The target is a SnoaL-like domain-containing protein from Pseudomonas.

Target sequence: MELIETLAAERDIRQLIARYAQLADDPDAAGFAALFTTDGVLSLPGKQCAGQAEIEQWLQATLKAGKTRHLFMNPLIEVTSPAQASGSMDMLILRAGDSGWALGATLRYTDRYVHTEQGWKFAERSLQPMMP

Starting binder sequence: GKTKEEKREEILKRVIELVAEMLDEYIKEAADDEEAQKEMQKEVFKYIKQDYPDPDFTDFIKRIIRQLFEIYFYV

Co-folded model of the target and the binder:
């Protein structure tokens, strides 16, 4: 795989990750779900949302405007073929509270991405709490 | 006998199972109600503590429960 293709894929995947964070905070449940493939899976500890419909329903039930800031950091992205990539990153989620923004969660996200006719999408995203 | 690390992993798994089961029933009702979320956390703690009464695990149990509720409601 040519270096220029790898760099372009990594850039597009960084945009996908940024869109996840912004759409979660907006919120835009339908736009968020569309970042996943039709059969894409979002995994929480003990629960999976399998497919765009379940992902959208979960976000509609849980996300609230003005309550969170998703801040991703230090993404490590590995493009393994023109159509496949994996990644990991840290995510800090700030939560609105009585004293302003407070740290709500510190997470490790582990991802698998696929390239579709509509661009790069999440095939899988798994969230793990990072506890000391 | 089991090490403390093995016990902590066992506790984590049991807390995850109970929280997932509870929140499947109550996620919509509790999403806007921080008091309900706190009461649910207290119920989870009570259930887990019955099986793991050793006070050395009390803070660990409380922290896991709180973190899981944050993950579930603030994806």
């Amino acid at each position: 795989m040519e270096l220029i293709e790898t760099l372009a894929a990594e850039r597009d995947i960084r945009q996908l990750i940024a869109r996840y964070a912004q759409l979660a905070d907006d919120p835009d449940a339908a736009g968020f779900a569309a970042l996943f493939t039709t059969d894409g899976v979002l995994s929480l500890p003990g629960k999976q949302c399998a497919g765009q419909a379940e992902i959208e329903q979960w976000l509609q039930a849980t996300l609230k405007a003005g309550k969170t800031r998703h801040l991703f950091m230090n993404p490590l992205i590995e493009v393994t073929s023109p159509a496949q990539a994996s990644g990991s990153m840290d995510m800090l989620i700030l939560r609105a509270g009585d004293s302003g923004w407070a740290l709500g969660a510190t997470l490790r996200y582990t991802d698998r991405y696929v390239h579709t006719e509509q661009g790069w999408k999440f095939a899988e995203r798994s969230l793990q709490p990072m506890m000391p | 006998g089991k090490t403390k690390e093995e016990k902590r992993e066992e506790i984590l798994k049991r807390v995850i199972e109970l929280v997932a089961e509870m929140l499947d029933e109550y996620i919509k009702e509790a999403a806007d109600d921080e008091e309900a979320q706190k009461e649910m956390q207290k119920e989870v703690f009570k259930y887990i503590k019955q099986d793991y009464p050793d006070p050395d695990f009390t803070d660990f149990i409380k922290r896991i429960i709180r973190q899981l509720f944050e993950i579930y409601f603030y994806v």

All structures and binding outcomes here come from computation, and none has been measured.

What does A20V+V75L do to the starting binder? Its Ala20 rests on the target's Gly46, while its Val75 touches the target's Leu44 and Trp58 and hydrogen-bonds through its backbone to His70 and Tyr109. Predicted binding is essentially unchanged, so the starting design remains the baseline, the best so far. Leu75 additionally reaches the target's Leu42 and Leu59, without evident benefit.

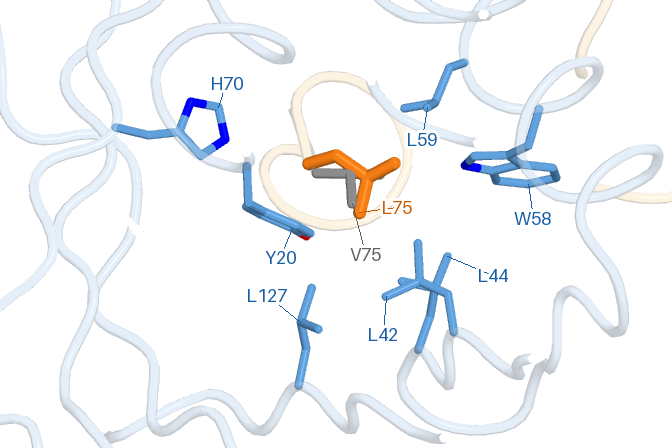
V75L is shown with the old side chain gray, the new one orange and target residues, including Leu42, Leu44, Trp58 and Leu59, blue. Dashes in these pictures mark polar contacts in a single prediction; a bond that most other predictions lack is treated as absent in the text.

What about V75P alone, replacing that same valine beside the target's Leu44 and Trp58? The swap is predicted to stabilize the complex and joins the baseline. Pro75 meets the target's Leu42 and Leu59, and its backbone bonds to Tyr20 and His70. Leucine reaches those leucines too, so proline's advantage may lie in its ring holding the chain end in position.

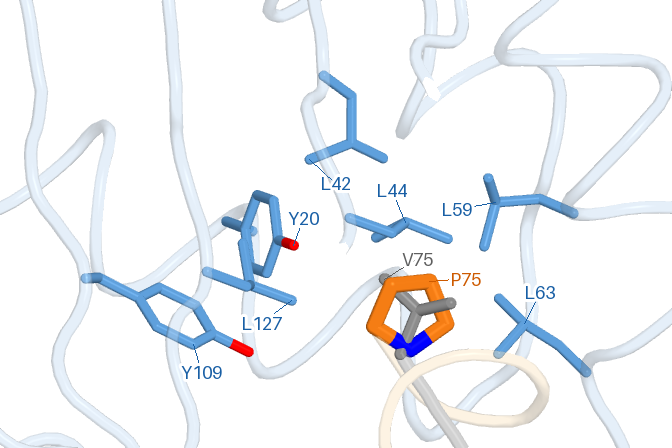
V75P is shown near the target's Tyr20, Leu42 and Leu59.

How does A20K+A31L+E34R+I71H fare? Binder Ala20 touches target Gly46, Ala31 grazes Ala61, Thr62 and Lys64, Glu34 pairs with Arg95, and Ile71 nestles among Leu44, Pro45, Leu107, Leu127 and Pro129. The predicted loss is large, leaving no reliable bound structure. A polar ring in a hydrophobic pocket and a reversed charge near Arg95 are both plausible causes.

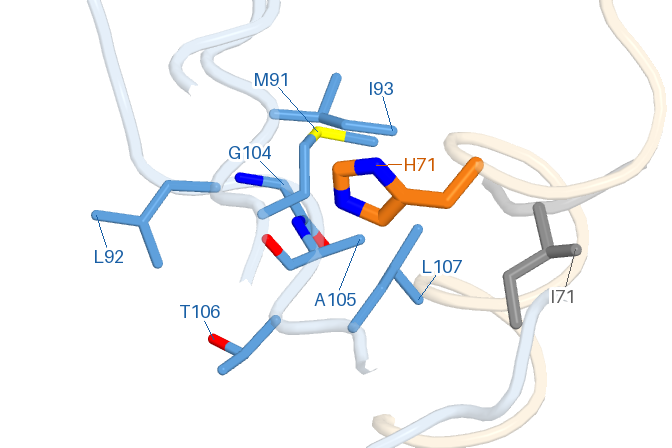
I71H, laid onto the earlier design's pose, is shown near the target's Ile93, Ala105 and Leu107.

Where does I16D+L68Q+I71Q+Y72F lead? The binder's Ile16, Leu68, Ile71 and Tyr72 all touch the target's Pro45, and Tyr72 also hydrogen-bonds to its backbone. Predicted binding is far weaker, and the binder's placement becomes uncertain. The set turns nonpolar side chains polar and removes the tyrosine hydroxyl, probably spoiling the fit around Pro45.

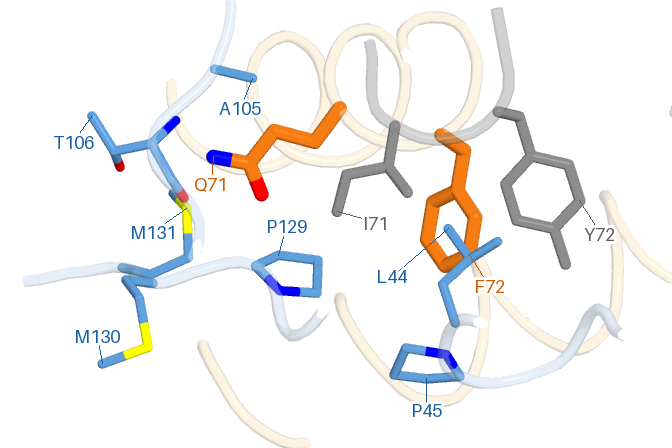
Y72F and I71Q are shown with the target's Leu44, Pro45 and Pro129.

What follows from L68P+E70Y+Y72R? Binder Leu68 lies against target Pro45, Glu70 forms a salt bridge with Arg95, and Tyr72 contacts Leu44, Pro45, Lys47 and Trp58. This step is expected to reduce affinity sharply, with no dependable binding geometry. Proline may disrupt the binder's fourth helix, though the charge changes could also contribute.

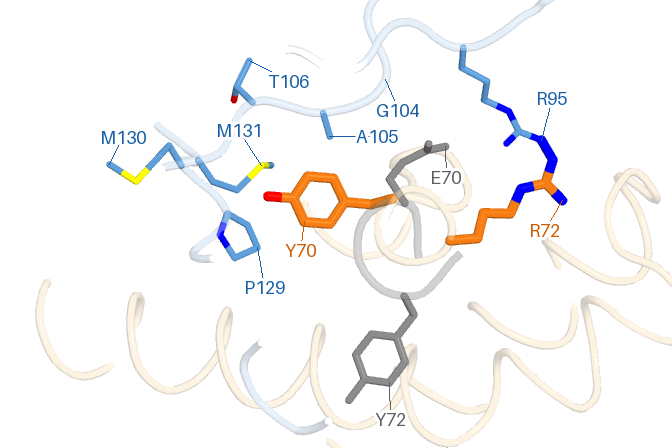
Y72R and E70Y are shown with the target's Arg95, Gly104 and Ala105.

What is the effect of R66F+E70K? The binder's Arg66 only brushes the target's Leu103 and Gly104, whereas Glu70 pairs with Arg95. The pair is predicted to destabilize the complex and is dropped. Phe66 finds no lasting partner, and Lys70 puts a positive charge beside the target's Arg95, likely turning attraction into repulsion.

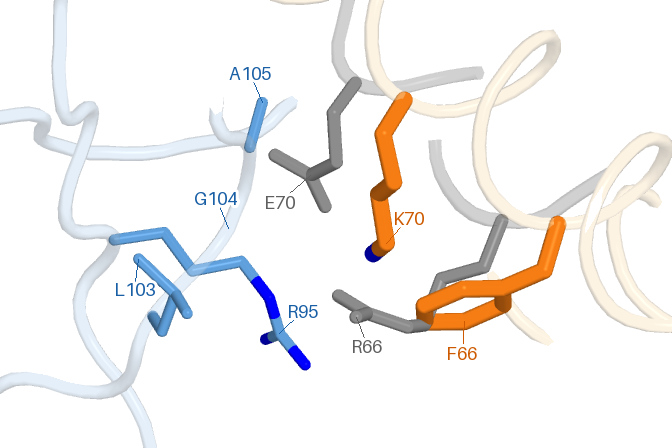
E70K and R66F are shown near the target's Arg95, Leu103 and Gly104.

How do the tryptophans of K28W+E34W+Q67W perform? Binder Lys28 skims target Ala61, Glu34 pairs with Arg95, and Gln67 touches Ala105 and Met131 while bonding to the Thr106 backbone. Predicted binding is weaker, so the baseline stays. Trp28 settles on the target's Ala61 and Trp67 extends to Met130 and Pro132, but Trp34 makes no stable contact. The added surface may not repay the lost salt bridge and hydrogen bond.

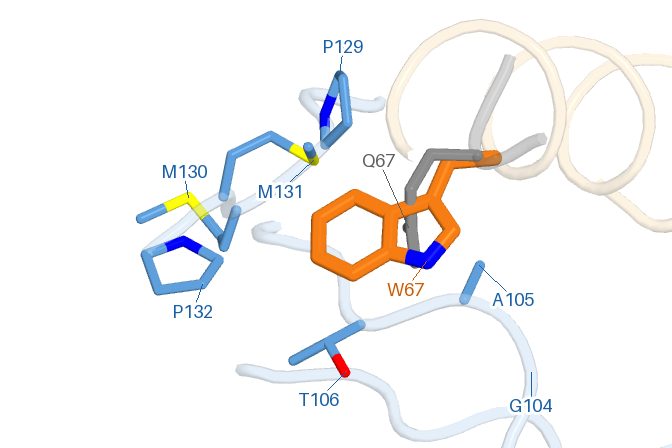
Q67W is shown beside the target's Ala105, Met130, Met131 and Pro132.

What happens with I64F, where the binder's isoleucine touches the target's Met131? The result is a predicted gain, and the swap is kept. Phe64 retains Met131 and adds the target's Pro129, suggesting that a broad ring spans this nonpolar patch better.

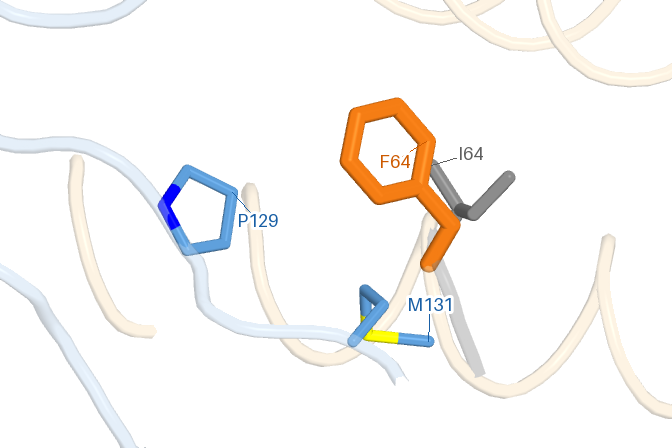
I64F is shown with the target's Pro129 and Met131.

And I71R, at the binder isoleucine surrounded by the target's Leu44, Pro45, Leu107, Leu127 and Pro129? This swap is predicted to destabilize the complex severely, leaving no trustworthy docked arrangement. Here position 71 changes alone, and the likely cost is forcing a long, charged side chain into an oily pocket.

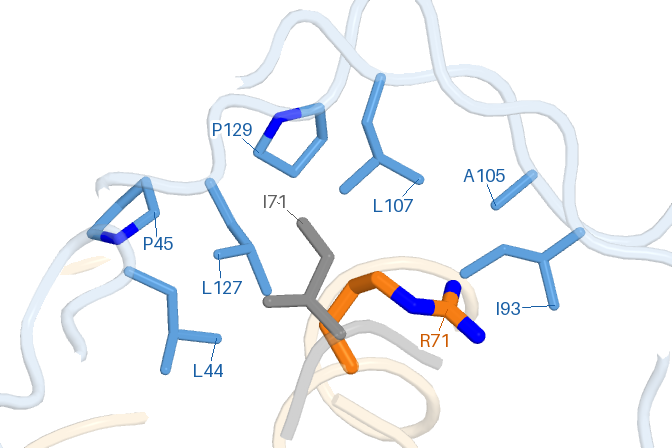
I71R is shown among the target's Leu44, Pro45, Leu107, Leu127 and Pro129.

What does Q67L+Y72H+F73L bring? Binder Gln67 touches target Ala105 and Met131 and bonds to the Gly104 backbone, Tyr72 lies against Leu44, Lys47 and Trp58, and Phe73 touches Thr62. The step is expected to enhance affinity and becomes the baseline. Leu67 adds the target's Pro129, His72 preserves tyrosine's hydrogen bonds to the Pro45 backbone and Trp58, and Leu73 gains a backbone bond to Thr62. Fuller coverage of the nonpolar patch may help, but no swap can be credited individually.

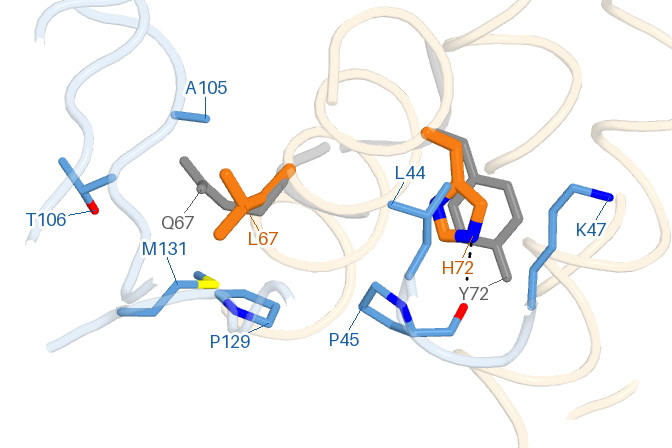
Y72H and Q67L are shown with the target's Pro45, Ala105, Pro129 and Met131.

Does I16L matter, given that the binder's Ile16 rests on the target's Pro45? Predicted binding is weaker, and isoleucine stays. Leu16 still touches Pro45, so the contacts do not explain the difference.

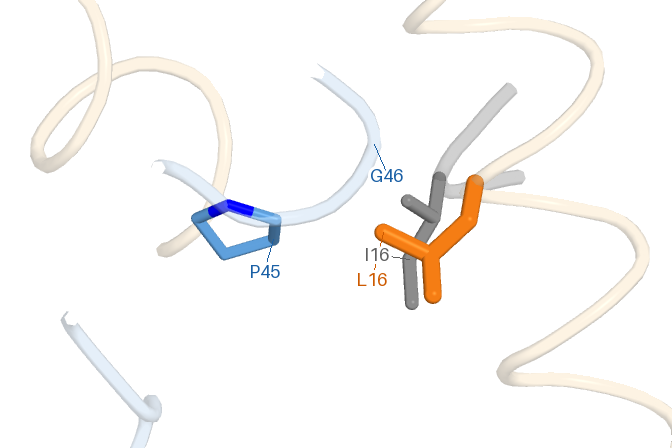
I16L is shown beside the target's Pro45 and Gly46.

How does F64L compare, when the binder's Phe64 covers the target's Pro129 and Met131? It gives a predicted loss and is set aside. Like the original isoleucine, Leu64 reaches only Met131, supporting the idea that the ring's reach to Pro129 is useful.

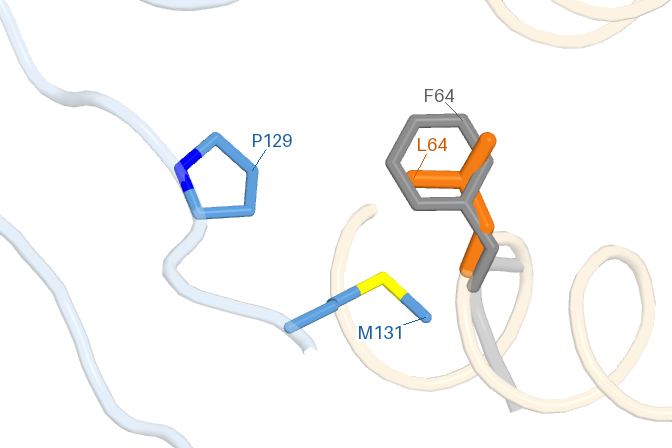
F64L is shown against the target's Pro129 and Met131.

What comes of D24T, at the binder aspartate paired with the target's Lys47? The swap is expected to reduce affinity, so Asp24 remains. Short, neutral Thr24 has no consistent target partner, and the missing salt bridge is the likely cause.

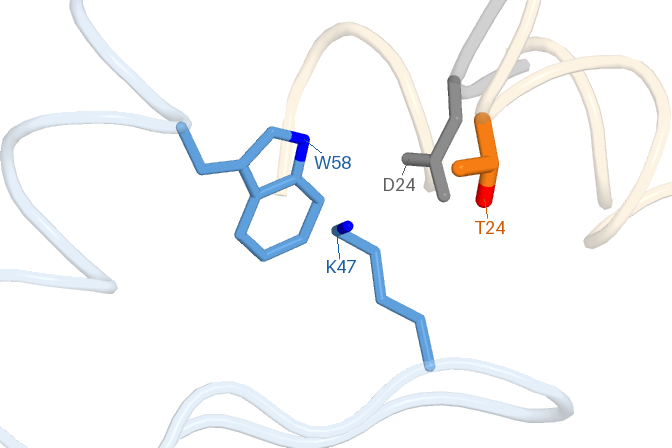
D24T is shown near the target's Lys47 and Trp58.

What does R66Q+I71Y do? Binder Arg66 sits near the like-charged target Arg95, and Ile71 contacts Pro45, Leu107 and Pro129. Predicted binding is much weaker, with no well-defined complex. Removing a repulsion seems unlikely to hurt, so suspicion falls on Tyr71, whose bulk and hydroxyl may not suit the pocket.

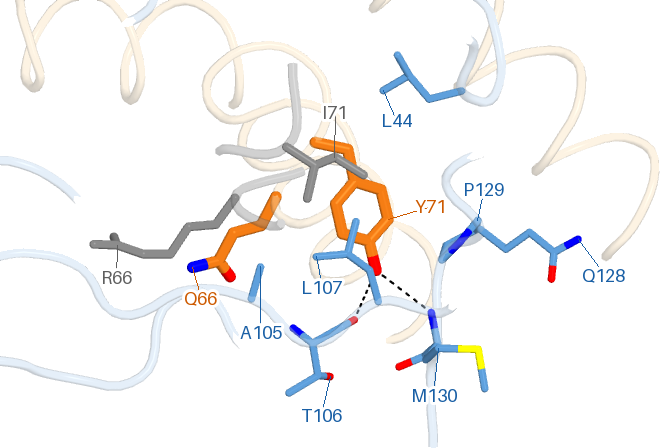
I71Y and R66Q are shown with the target's Leu44, Leu107 and Pro129.

How about I27L+K42E? The binder's Ile27 lies on the target's Trp58 and Thr62, while its Lys42 has no regular target contact. The pair is predicted to stabilize the complex and is carried forward. Leu27 also reaches the target's Ala61, perhaps fitting that helix better. Glu42 makes no lasting contact, though an indirect contribution remains possible.

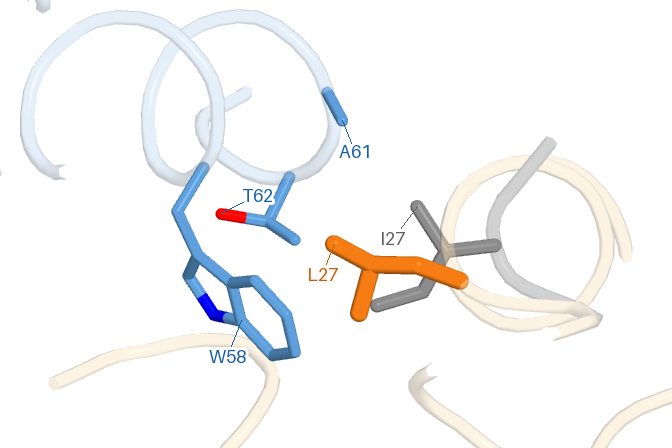
I27L is shown against the target's Trp58, Ala61 and Thr62.

What results from D32N+K46E+F60Y+Y74N? Binder Asp32 pairs with target Lys64, Lys46 has no settled partner, Phe60 touches Met131, and Tyr74 lies on Thr68 and Arg95. Predicted binding is stronger, and all these swaps enter the baseline. Asn32 gives up the salt bridge, Glu46 stays unengaged, Tyr60 keeps the target's Met131, and Asn74 trades Arg95 for Ile93. The binder's Ala31 and Pro75 gain backbone bonds to the target's Lys64 and Tyr109, although other bonds disappear. The binder may sit better overall, but the cause is unresolved.

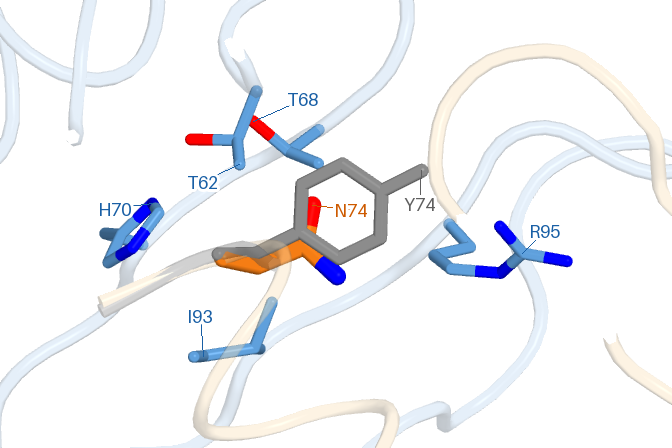
Y74N is shown with the target's Thr68, His70, Ile93 and Arg95.

Where does D24Y+R63D+E70Y+H72W leave the complex? Binder Asp24 and Glu70 pair with target Lys47 and Arg95, Arg63 touches Met131, and His72 contacts Leu44, Pro45 and Trp58. A large predicted loss follows. The new aromatic rings all find target surface, but both salt bridges vanish and Asp63 hardly reaches Met131. Packing probably cannot replace those charge pairs.

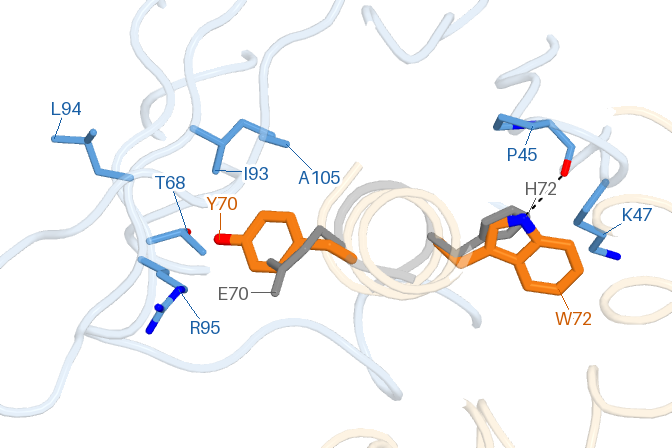
H72W and E70Y are shown with the target's Pro45, Lys47, Ile93 and Arg95.

What changes with L23V+R63Y? The binder's Leu23 grazes the target's Trp58, and its Arg63 leans on Met131. This step is expected to reduce affinity and is not kept. Val23 now presses on Trp58 and Tyr63 keeps Met131, while the binder's His72 shifts its packing from Trp58 to the target's Lys47. These contacts offer no clear explanation.

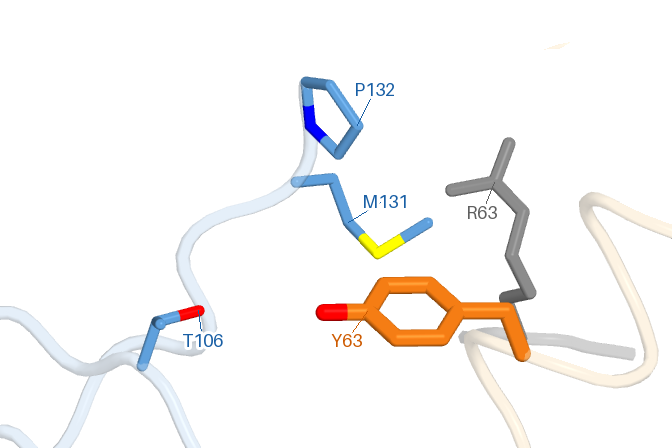
R63Y is shown near the target's Thr106, Met131 and Pro132.

What does A31Y do where the binder's Ala31 hydrogen-bonds through its backbone to the target's Lys64? It is predicted to destabilize the complex greatly. Tyr31 contacts the target's Thr62, Leu63 and Lys64 and bonds to the Leu63 backbone, but the original bond goes, as does the packing of binder His72 on target Trp58. The large ring may disturb a close fit that alanine allows.

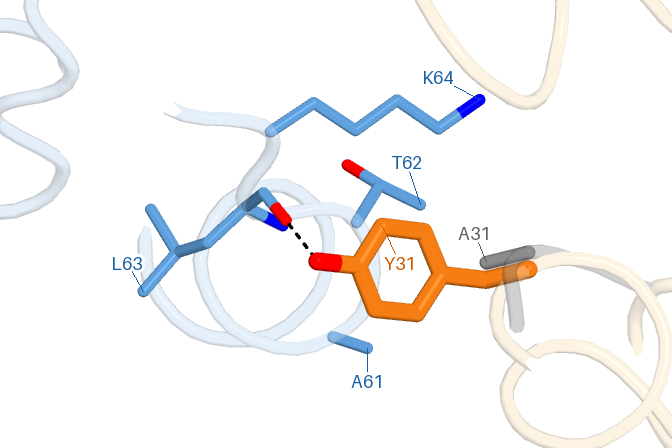
A31Y is shown beside the target's Ala61, Thr62, Leu63 and Lys64.

The best design overall carries V75P+I64F+Q67L+Y72H+F73L+I27L+K42E+D32N+K46E+F60Y+Y74N. It has a confidently modelled interface, and its predicted binding is far stronger than the starting binder's.

Final binder sequence: GKTKEEKREEILKRVIELVAEMLDEYLKEAANDEEAQKEMQEEVFEYIKQDYPDPDFTDYIKRFIRLLFEIHLNP

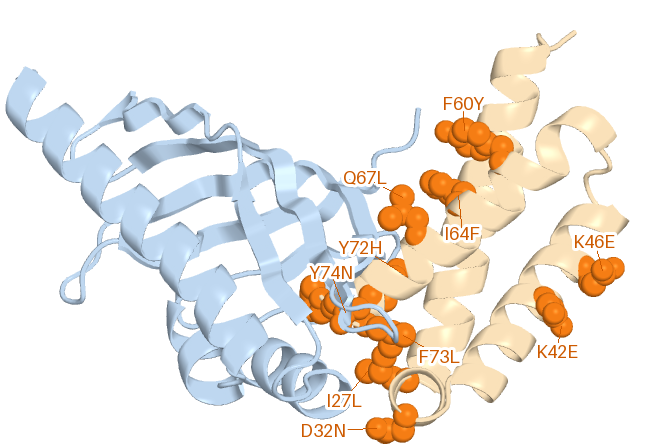
The final complex is shown with the target pale blue, the binder pale orange and side chains that differ from the start as orange spheres.

The predictions favor an interface centered on the binder's fourth helix and tail. Ile71 fills the target's hydrophobic pocket at Pro45, Leu107, Leu127 and Pro129, while Phe64 and Leu67 cover Pro129 and Met131, with an aromatic ring preferred at 64. Position 72 accommodates histidine or tyrosine, each able to hydrogen-bond to the target's Pro45 backbone, and proline suits position 75 beside the target's Leu42 and Leu59. Around this core, they favor binder Ile16 on target Pro45, Leu27 against Trp58, a small residue at 31, and acidic residues at 24 and 70 facing the target's Lys47 and Arg95.

The clearest things to avoid are arginine at 71, tyrosine at 31 and losing the charge at 24. Combined swaps also argue, less directly, against other polar or bulky residues at 71, lysine at 70 and proline within the fourth helix.